The target was the bacterial small ribosomal subunit protein bS16.

Target sequence: MLRIRLRRVGLKKQPQYRLVIAENEWPRDGRFLEIVGRYNPRTQPETVEVNEERLYHWLKNGARPTDSVAQLLTKQGTMGRFERVQKGEDLQAVLAEAQTSAETARANTPRRTNPEATALKSKKNLKTGQKKK

Starting minibinder sequence: QSPENFSDKEWRREIRKIITKYLDKARANRKDKKKIKEILKRLKEIMKKYKGLMSESNFKLFKRLYKYLLDVFLSPGKGKEHYDDEYYYQ

This is the structural model for those sequences.
Amino acid sequence: MLRIRLRRVGLKKQPQYRLVIAENEWPRDGRFLEIVGRYNPRTQPETVEVNEERLYHWLKNGARPTDSVAQLLTKQGTMGRFERVQKGEDLQAVLAEAQTSAETARANTPRRTNPEATALKSKKNLKTGQKKK
Amino acid sequence: QSPENFSDKEWRREIRKIITKYLDKARANRKDKKKIKEILKRLKEIMKKYKGLMSESNFKLFKRLYKYLLDVFLSPGKGKEHYDDEYYYQ
């Protein structure tokens, strides 16, 4: 059975995640077929990016999200859009909506600080002053 | 070890080991499409070689996993590189 699950990356105290397609019996920390998105819970609002075309492909192939991934995809509107495609709506039109939604969400998220050279010393040091949208 | 004596459980485990090995080989060579094609061609040859030694359900599992690797590595990879964990593992 294929799963759509979170794969942890990043430092021990700074978790970030990838949304991955993996066989259910594979170890959670090592093997995946494809990365189809990313999730950063430390930004405000949380950063969720999804390659929806690839995600729809895997959903059609019977991939099943974990509960945490299902919540993220529902909040993102991704599951609703997938159902519309399944019911016969034009794929490219639905993907264009997803792109517009992602661009709007990105515009409302505080900009990432540059690494360290031209901006603030470290993104980690600045996160206590998260900008509210 | 000779696979003629594998049970269905042993075959399922062996199929997953083979697929994982070839997934790792293909990922290590992800920038070389010619090498990826060679790696997956060898995997196909292994799958065909063992077809008669496993149950029909196990062969369907092997073929399904093989097709997933074909899709991941040989279909157009639009956007796949944005999410390559190499960038975010560093």
């Amino acid at each position: 059975m294929l799963r759509i699950r979170l794969r942890r990356v990043g430092l021990k105290k700074q978790p970030q995640y990838r949304l991955v397609i993996a066989e259910n019996e594979w170890p959670r920390d090592g093997r995946f077929l494809e990365i189809v998105g990313r999730y950063n819970p430390r930004t405000q609002p949380e950063t969720v990016e999804v390659n929806e075309e690839r995600l729809y492909h895997w959903l059609k192939n019977g991939a099943r999200p974990t509960d945490s991934v299902a919540q993220l995809l529902t909040k993102q509107g991704t599951m609703g859009r997938f159902e519309r495609v399944q019911k016969g709506e034009d794929l490219q039109a639905v993907l264009a909506e997803a792109q517009t939604s992602a661009e709007t969400a990105r515009a409302n998220t505080p900009r990432r600080t540059n690494p360290e050279a031209t901006a603030l010393k470290s993104k980690k040091n600045l996160k206590t002053g998260q900008k509210k949208k | 070890q000779s696979p003629e004596n594998f049970s269905d459980k042993e075959w399922r485990r062996e199929i997953r080991k083979i697929i994982t090995k070839y997934l790792d080989k293909a990922r290590a060579n992800r920038k070389d499409k010619k090498k990826i094609k060679e790696i997956l061609k060898r995997l196909k040859e292994i799958m065909k070689k063992y077809k008669g030694l496993m149950s029909e359900s196990n062969f369907k599992l092997f073929k399904r996993l093989y097709k997933y690797l074909l899709d991941v590595f040989l279909s157009p990879g639009k956007g796949k590189e944005h999410y390559d964990d190499e960038y975010y593992y560093q």

All structures and binding outcomes described here were predicted computationally, and none was measured.

## Variant Y89D

The Y89D variant's affinity was estimated to be close to that of the starting design, which remained the reference (the best design so far). The new aspartate, in a loop at the binder's C terminus, formed a salt bridge with target R18, but the pairing brought no evident advantage. The starting design could not be placed reliably on the target, so the tyrosine's contacts were unknown.

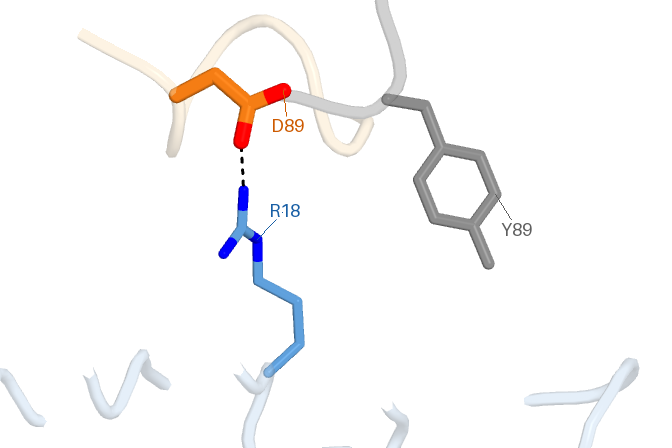
Y89D beside target R18, with the old binder laid onto the new pose; the old side chain is gray, the new one orange and the target residue blue. These views use one predicted model apiece and draw its polar contacts as dashes; a bond that most other predictions lack is treated as absent in the text.

## Variant Y68V

With Y68V, in helix 3, the binder was predicted to bind worse than the reference. A large aromatic side chain gave way to a small, branched one less suited to a helix. Either difference might have mattered, but neither design had a dependable pose from which to judge.

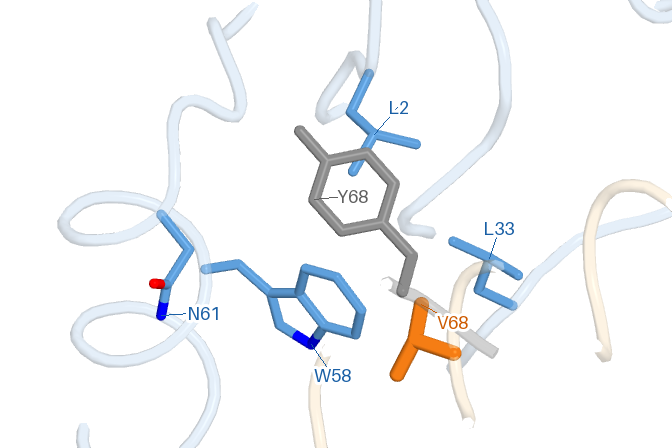
Y68V with target L2, L33, W58 and N61.

## Variant R27K

When binding was assessed for R27K, in helix 1, the variant was predicted to bind less strongly than the reference. Its placement remained uncertain, so no contact could explain the loss. Lysine retained the positive charge, which suggested that arginine's reach or its additional hydrogen-bond donors mattered.

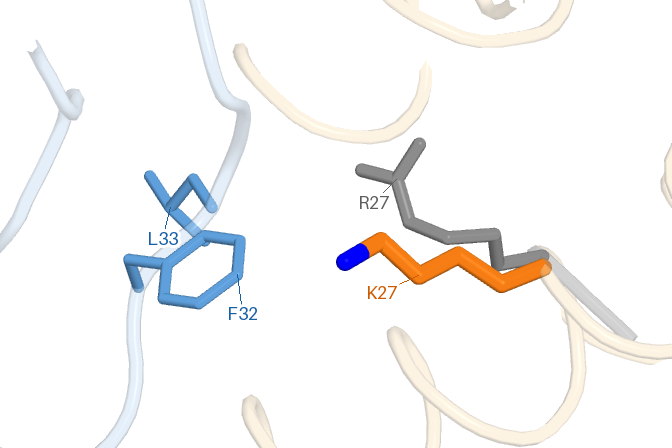
R27K near target F32 and L33, with the old binder laid onto the new pose.

## Variant V72L

For V72L, in helix 3, binding was expected to be weaker than the reference's. The side chain stayed hydrophobic but became longer and differently branched. Without a trustworthy model of either complex, the cause remained open.

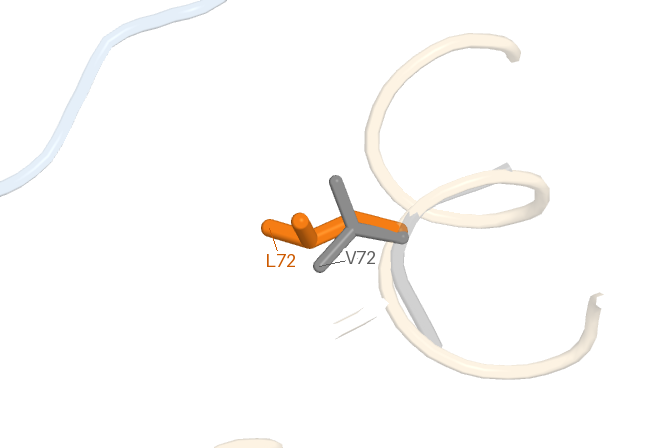
V72L, with the old binder laid onto the new pose and no target residue near enough to draw.

## Variant T20Y

The affinity of T20Y was estimated to be far higher than that of the starting design, and this variant became the reference. Whereas the threonine design had no well-defined placement, the tyrosine in helix 1 rested against target W26 and R31. An aromatic ring offers a broad surface to both tryptophan and arginine, and it plausibly supplied an anchor that the short threonine could not.

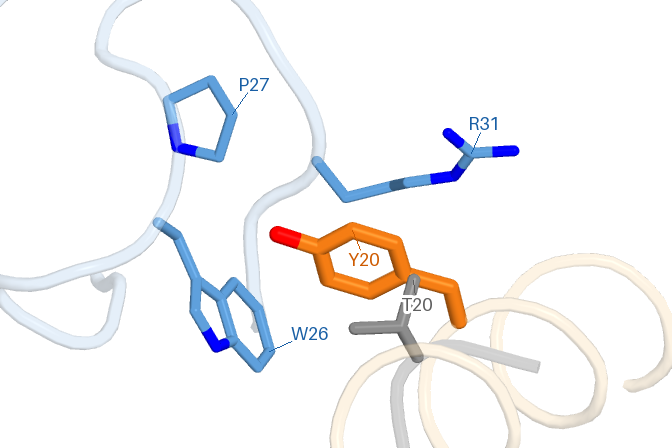
T20Y with target W26, P27 and R31.

## Variant L23D

Once L23D was introduced into helix 1, the binder was predicted to bind far worse than the reference. The leucine had lain against target R31, and with aspartate the binder could no longer be positioned with confidence. Although an acid might seem a natural partner for arginine, this position apparently needed nonpolar packing more than an opposite charge.

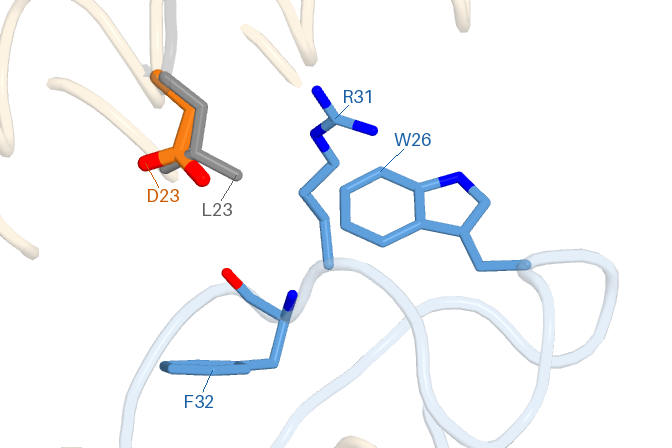
L23D near target W26, R31 and F32, with the variant laid onto the earlier design's pose.

## Variant L65W

Assessed for binding, the helix 3 variant L65W was predicted to hold the target about as strongly as the reference, and it was not retained. Leucine had contacted target E23. Tryptophan kept that contact, added a hydrogen bond to the same residue and reached target E25 and W26. The wider contact brought no clear benefit, perhaps because leucine already provided enough nonpolar bulk.

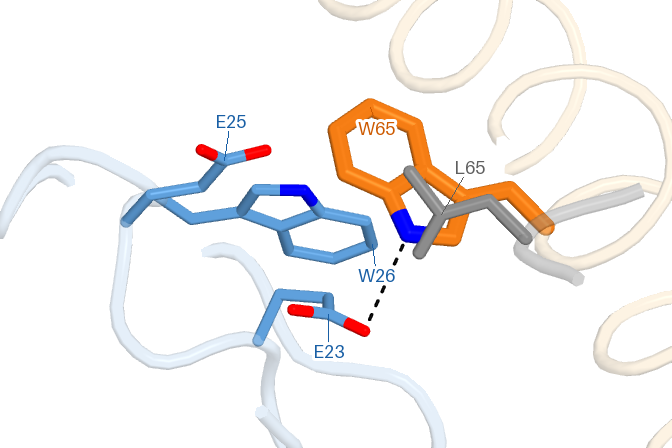
L65W with target E23, E25 and W26.

## Variant Y68W

For Y68W, binding was expected to be far weaker than the reference's. The tyrosine in helix 3 had occupied a hydrophobic patch formed by target L2, L33 and W58. The tryptophan instead met target R31 and F32, with the binder in a different pose. The larger ring system probably could not be accommodated at the original site.

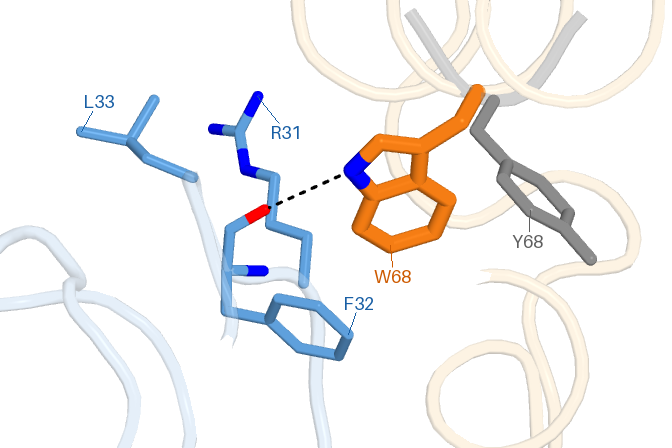
Y68W near target R31, F32 and L33, with the old binder laid onto the new pose.

## Variant L65W/K78Y/H82K

The affinity of L65W/K78Y/H82K was estimated to be similar to that of the reference, which was kept. Binder W65 again extended leucine's contact with target E23 to E25 and W26. Neither of the two loop positions had engaged the target consistently; now Y78 grazed target R54, while K82 still had no stable partner.

Elsewhere, binder R16 gained contact with target P27, and binder Y68 exchanged target W58 for packing and a hydrogen bond with E23. Binder R27 lost its packing against target F32, and binder D71 no longer lay near the like-charged target E34. These changes may have offset one another.

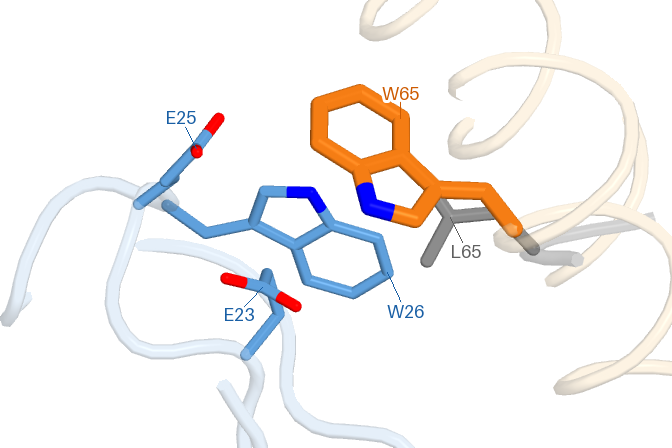
L65W in the triple variant, with target E23, E25 and W26.

## Variant E81W

With E81W, the binder was predicted to bind better, and the mutation joined T20Y in the reference. The glutamate, in the loop after helix 3, had made no persistent contact, whereas tryptophan lay across target G37, V50 and N51. Glycine has no side chain and can leave room for a flat ring against a strand. This packing appeared to outweigh the loss of a backbone hydrogen bond from binder G79 to target N51 and of contact between binder K80 and target R54.

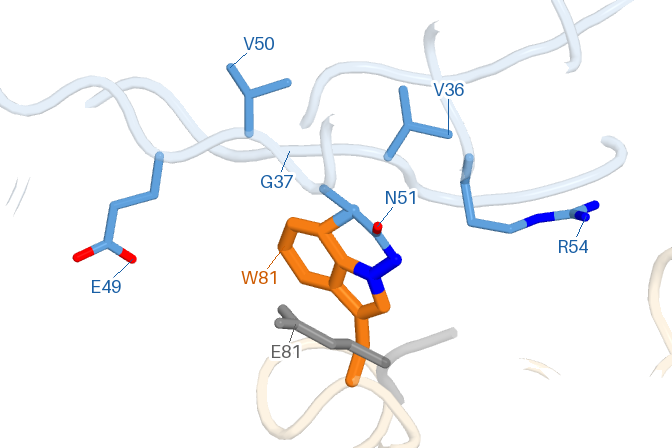
E81W with target V36, G37, E49, V50, N51 and R54.

## Variant Y20F

When Y20F was assessed, it was predicted to bind less strongly than the reference. Phenylalanine met target W26 and R31 as tyrosine had, but the pose shifted, and binder I19 and L23 lost their respective contacts with those two residues. Binder R27 also came near the like-charged target R31. Binder D71, meanwhile, left target E34 and gained a backbone hydrogen bond to target R54 and contact with W58. The tyrosine hydroxyl may therefore have helped to seat helix 1, although no hydrogen bond from it to the target was identified.

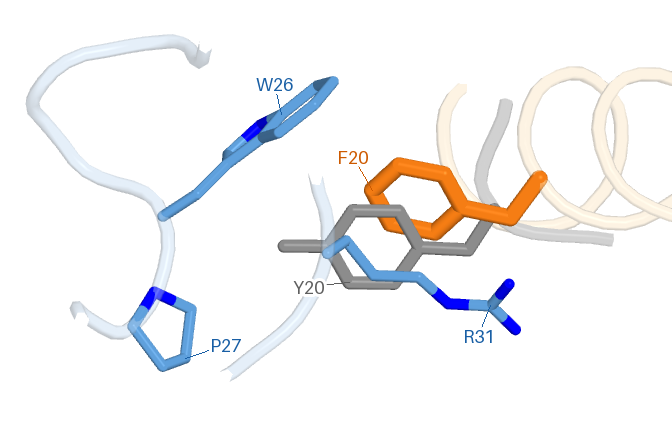
Y20F with target W26, P27 and R31.

## Variant R27V

Binding of R27V was expected to be weaker than the reference's. The arginine had hydrogen-bonded to the backbone of target F32 and L33 while lying against F32. Valine's side chain could make no such bonds, and it contacted target L33 and W58 in a different pose. Together with the earlier lysine result, this pointed to a specific role for arginine's guanidinium group.

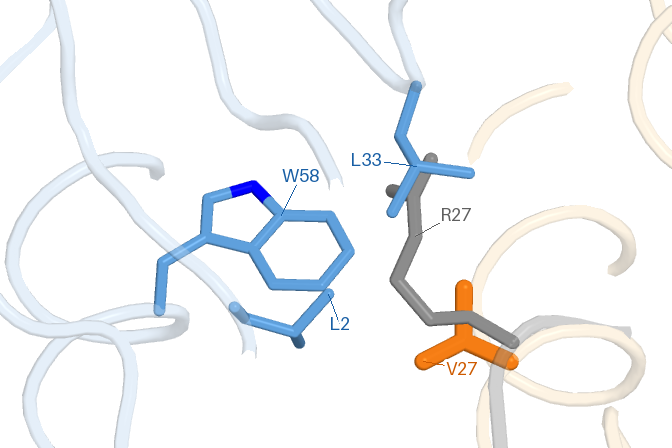
R27V near target L2, L33 and W58, with the old binder laid onto the new pose.

## Variant L65N

The L65N variant's affinity was estimated to be far lower than that of the reference. Asparagine replaced leucine's packing against target E23 with a hydrogen bond to it. Since leucine and tryptophan had performed alike, the position seemed to require a sizeable nonpolar surface, for which a hydrogen bond alone was a poor substitute.

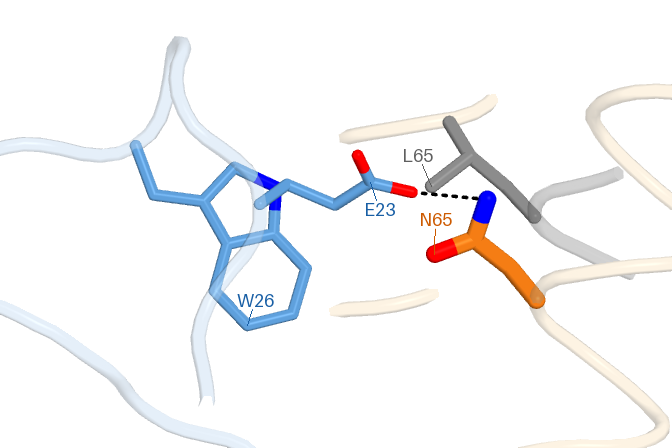
L65N with target E23 and W26.

## Variant L65W/D71L/K78Y

With L65W/D71L/K78Y, the binder was predicted to bind better, and all three mutations were carried into the reference. In helix 3, D71 had formed a salt bridge with target R54 and had both touched and hydrogen-bonded to target H57, but it had also lain near the negatively charged target E34. In a shifted pose, L71 nestled against target H57, W58 and N61 and made backbone hydrogen bonds to R54 and H57.

Binder W65 kept leucine's contact with target E23, adding a hydrogen bond to it and packing against target W26. Binder Y78 rested on target R54, whereas the lysine had only brushed target E53. Binder V72 gained a backbone hydrogen bond to target R54, and binder S75 bonded to target R54 and H57, although binder Y68 lost contact with target W58.

Replacing a repelled charge with hydrophobic packing was a plausible source of the gain, as the other two mutations had appeared in a neutral variant. However, D71L was never tested alone and the reference had since changed, so the credit belonged to the combination.

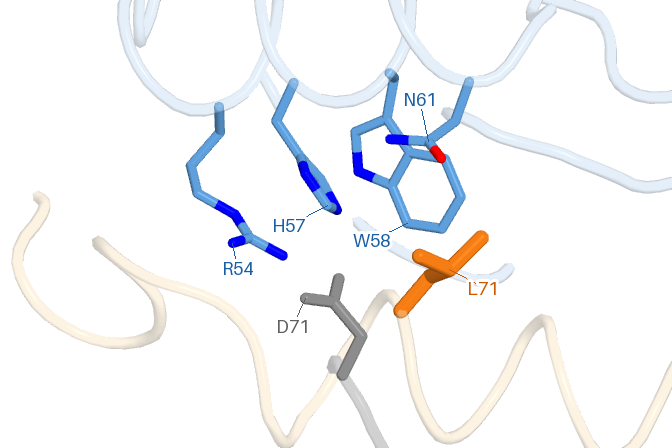
D71L in the triple variant, with target R54, H57, W58 and N61.

## Variant Y68R

On assessment, Y68R was predicted to bind about as strongly as the reference, and tyrosine was retained. Arginine preserved the packing against target L2 and L33 and added a salt bridge with target E23, which lost its hydrogen bond to binder W65. One polar interaction may simply have replaced another. Arginine's long, flexible chain could apparently stand in for tyrosine, whereas valine may have been too short and tryptophan too broad.

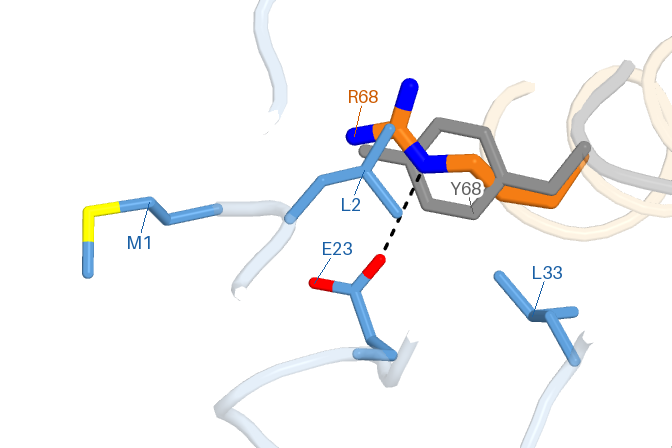
Y68R with target M1, L2, E23 and L33.

## Variant R27I/L71T/Y87I

For R27I/L71T/Y87I, binding was expected to be far weaker than the reference's. The binder adopted a different pose, in which I27 touched target L33 and W58 in place of arginine's hydrogen bonds to the target backbone. Binder T71 made no lasting contact, giving up leucine's site at target H57, W58 and N61. Nor did I87, in helix 4, where tyrosine had lain against target R18 and I35. With three parts of the interface altered together, the loss could not be assigned to any one mutation.

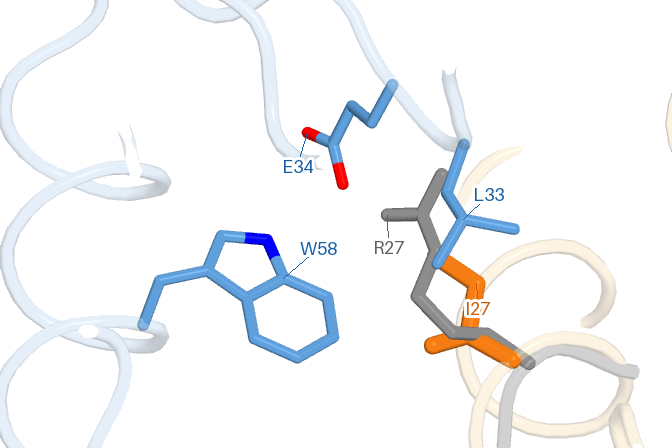
R27I in the triple variant near target L33, E34 and W58, with the old binder laid onto the new pose.

## Variant I19L

The affinity of I19L was estimated to be close to that of the reference, which stayed unchanged. Isoleucine in helix 1 had packed against target W26, while leucine made only glancing contact. The difference may have mattered little because binder R16, Y20 and W65 also met that tryptophan in the reference.

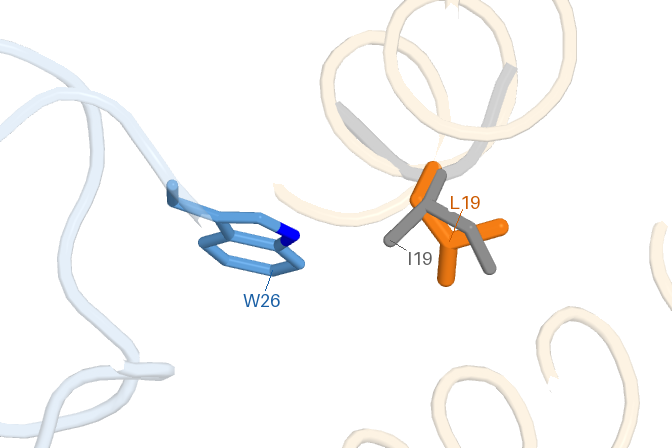
I19L with target W26.

## The resulting design and its interface

The best design overall carried T20Y/L65W/D71L/K78Y/E81W. It was predicted to bind far better than the starting design, and its interface was modelled with confidence.

Final sequence: QSPENFSDKEWRREIRKIIYKYLDKARANRKDKKKIKEILKRLKEIMKKYKGLMSESNFKLFKRWYKYLLLVFLSPGYGKWHYDDEYYYQ

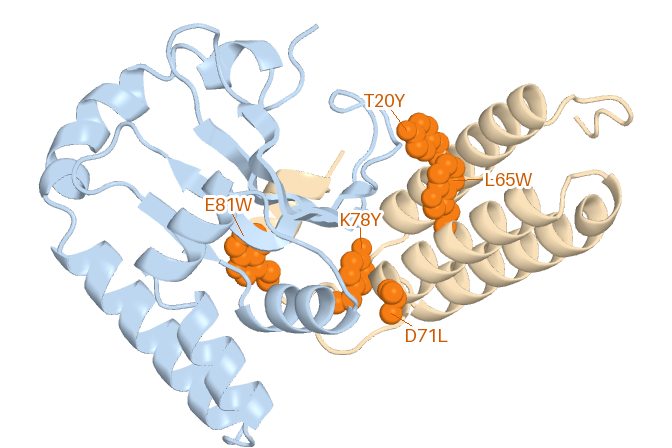
The final complex, with the target in pale blue, the binder in pale orange and the side chains that differ from the start as orange spheres.

Along binder helix 1, the predictions favored tyrosine at position 20, against target W26 and R31, and a nonpolar leucine at 23, with neighboring D24 supplying the salt bridge to target R31. At position 27 they preferred arginine, which bonded to the backbone of target F32 and L33. In helix 3 they favored leucine or tryptophan at 65, and tyrosine or arginine at 68 to reach target L2 and L33. Valine was preferred to leucine at 72, though only compared in the starting design.

Leucine at binder position 71, against the target helix bearing H57 and W58, was favored in combination with binder W65 and Y78. In the following loop, the predictions preferred a broad aromatic at 81, over target G37 and V50. Binder Y83, Y87 and Y88 extended the interface across the target strands, although their individual contributions were not tested.

The predictions disfavored small polar or acidic side chains at binder positions 23 and 65, removal of the hydroxyl at 20, replacement of arginine at 27, and valine or tryptophan at 68. Overall, they favored well-fitted aromatic and nonpolar packing, and an added hydrogen bond or salt bridge was not in itself enough to improve predicted binding.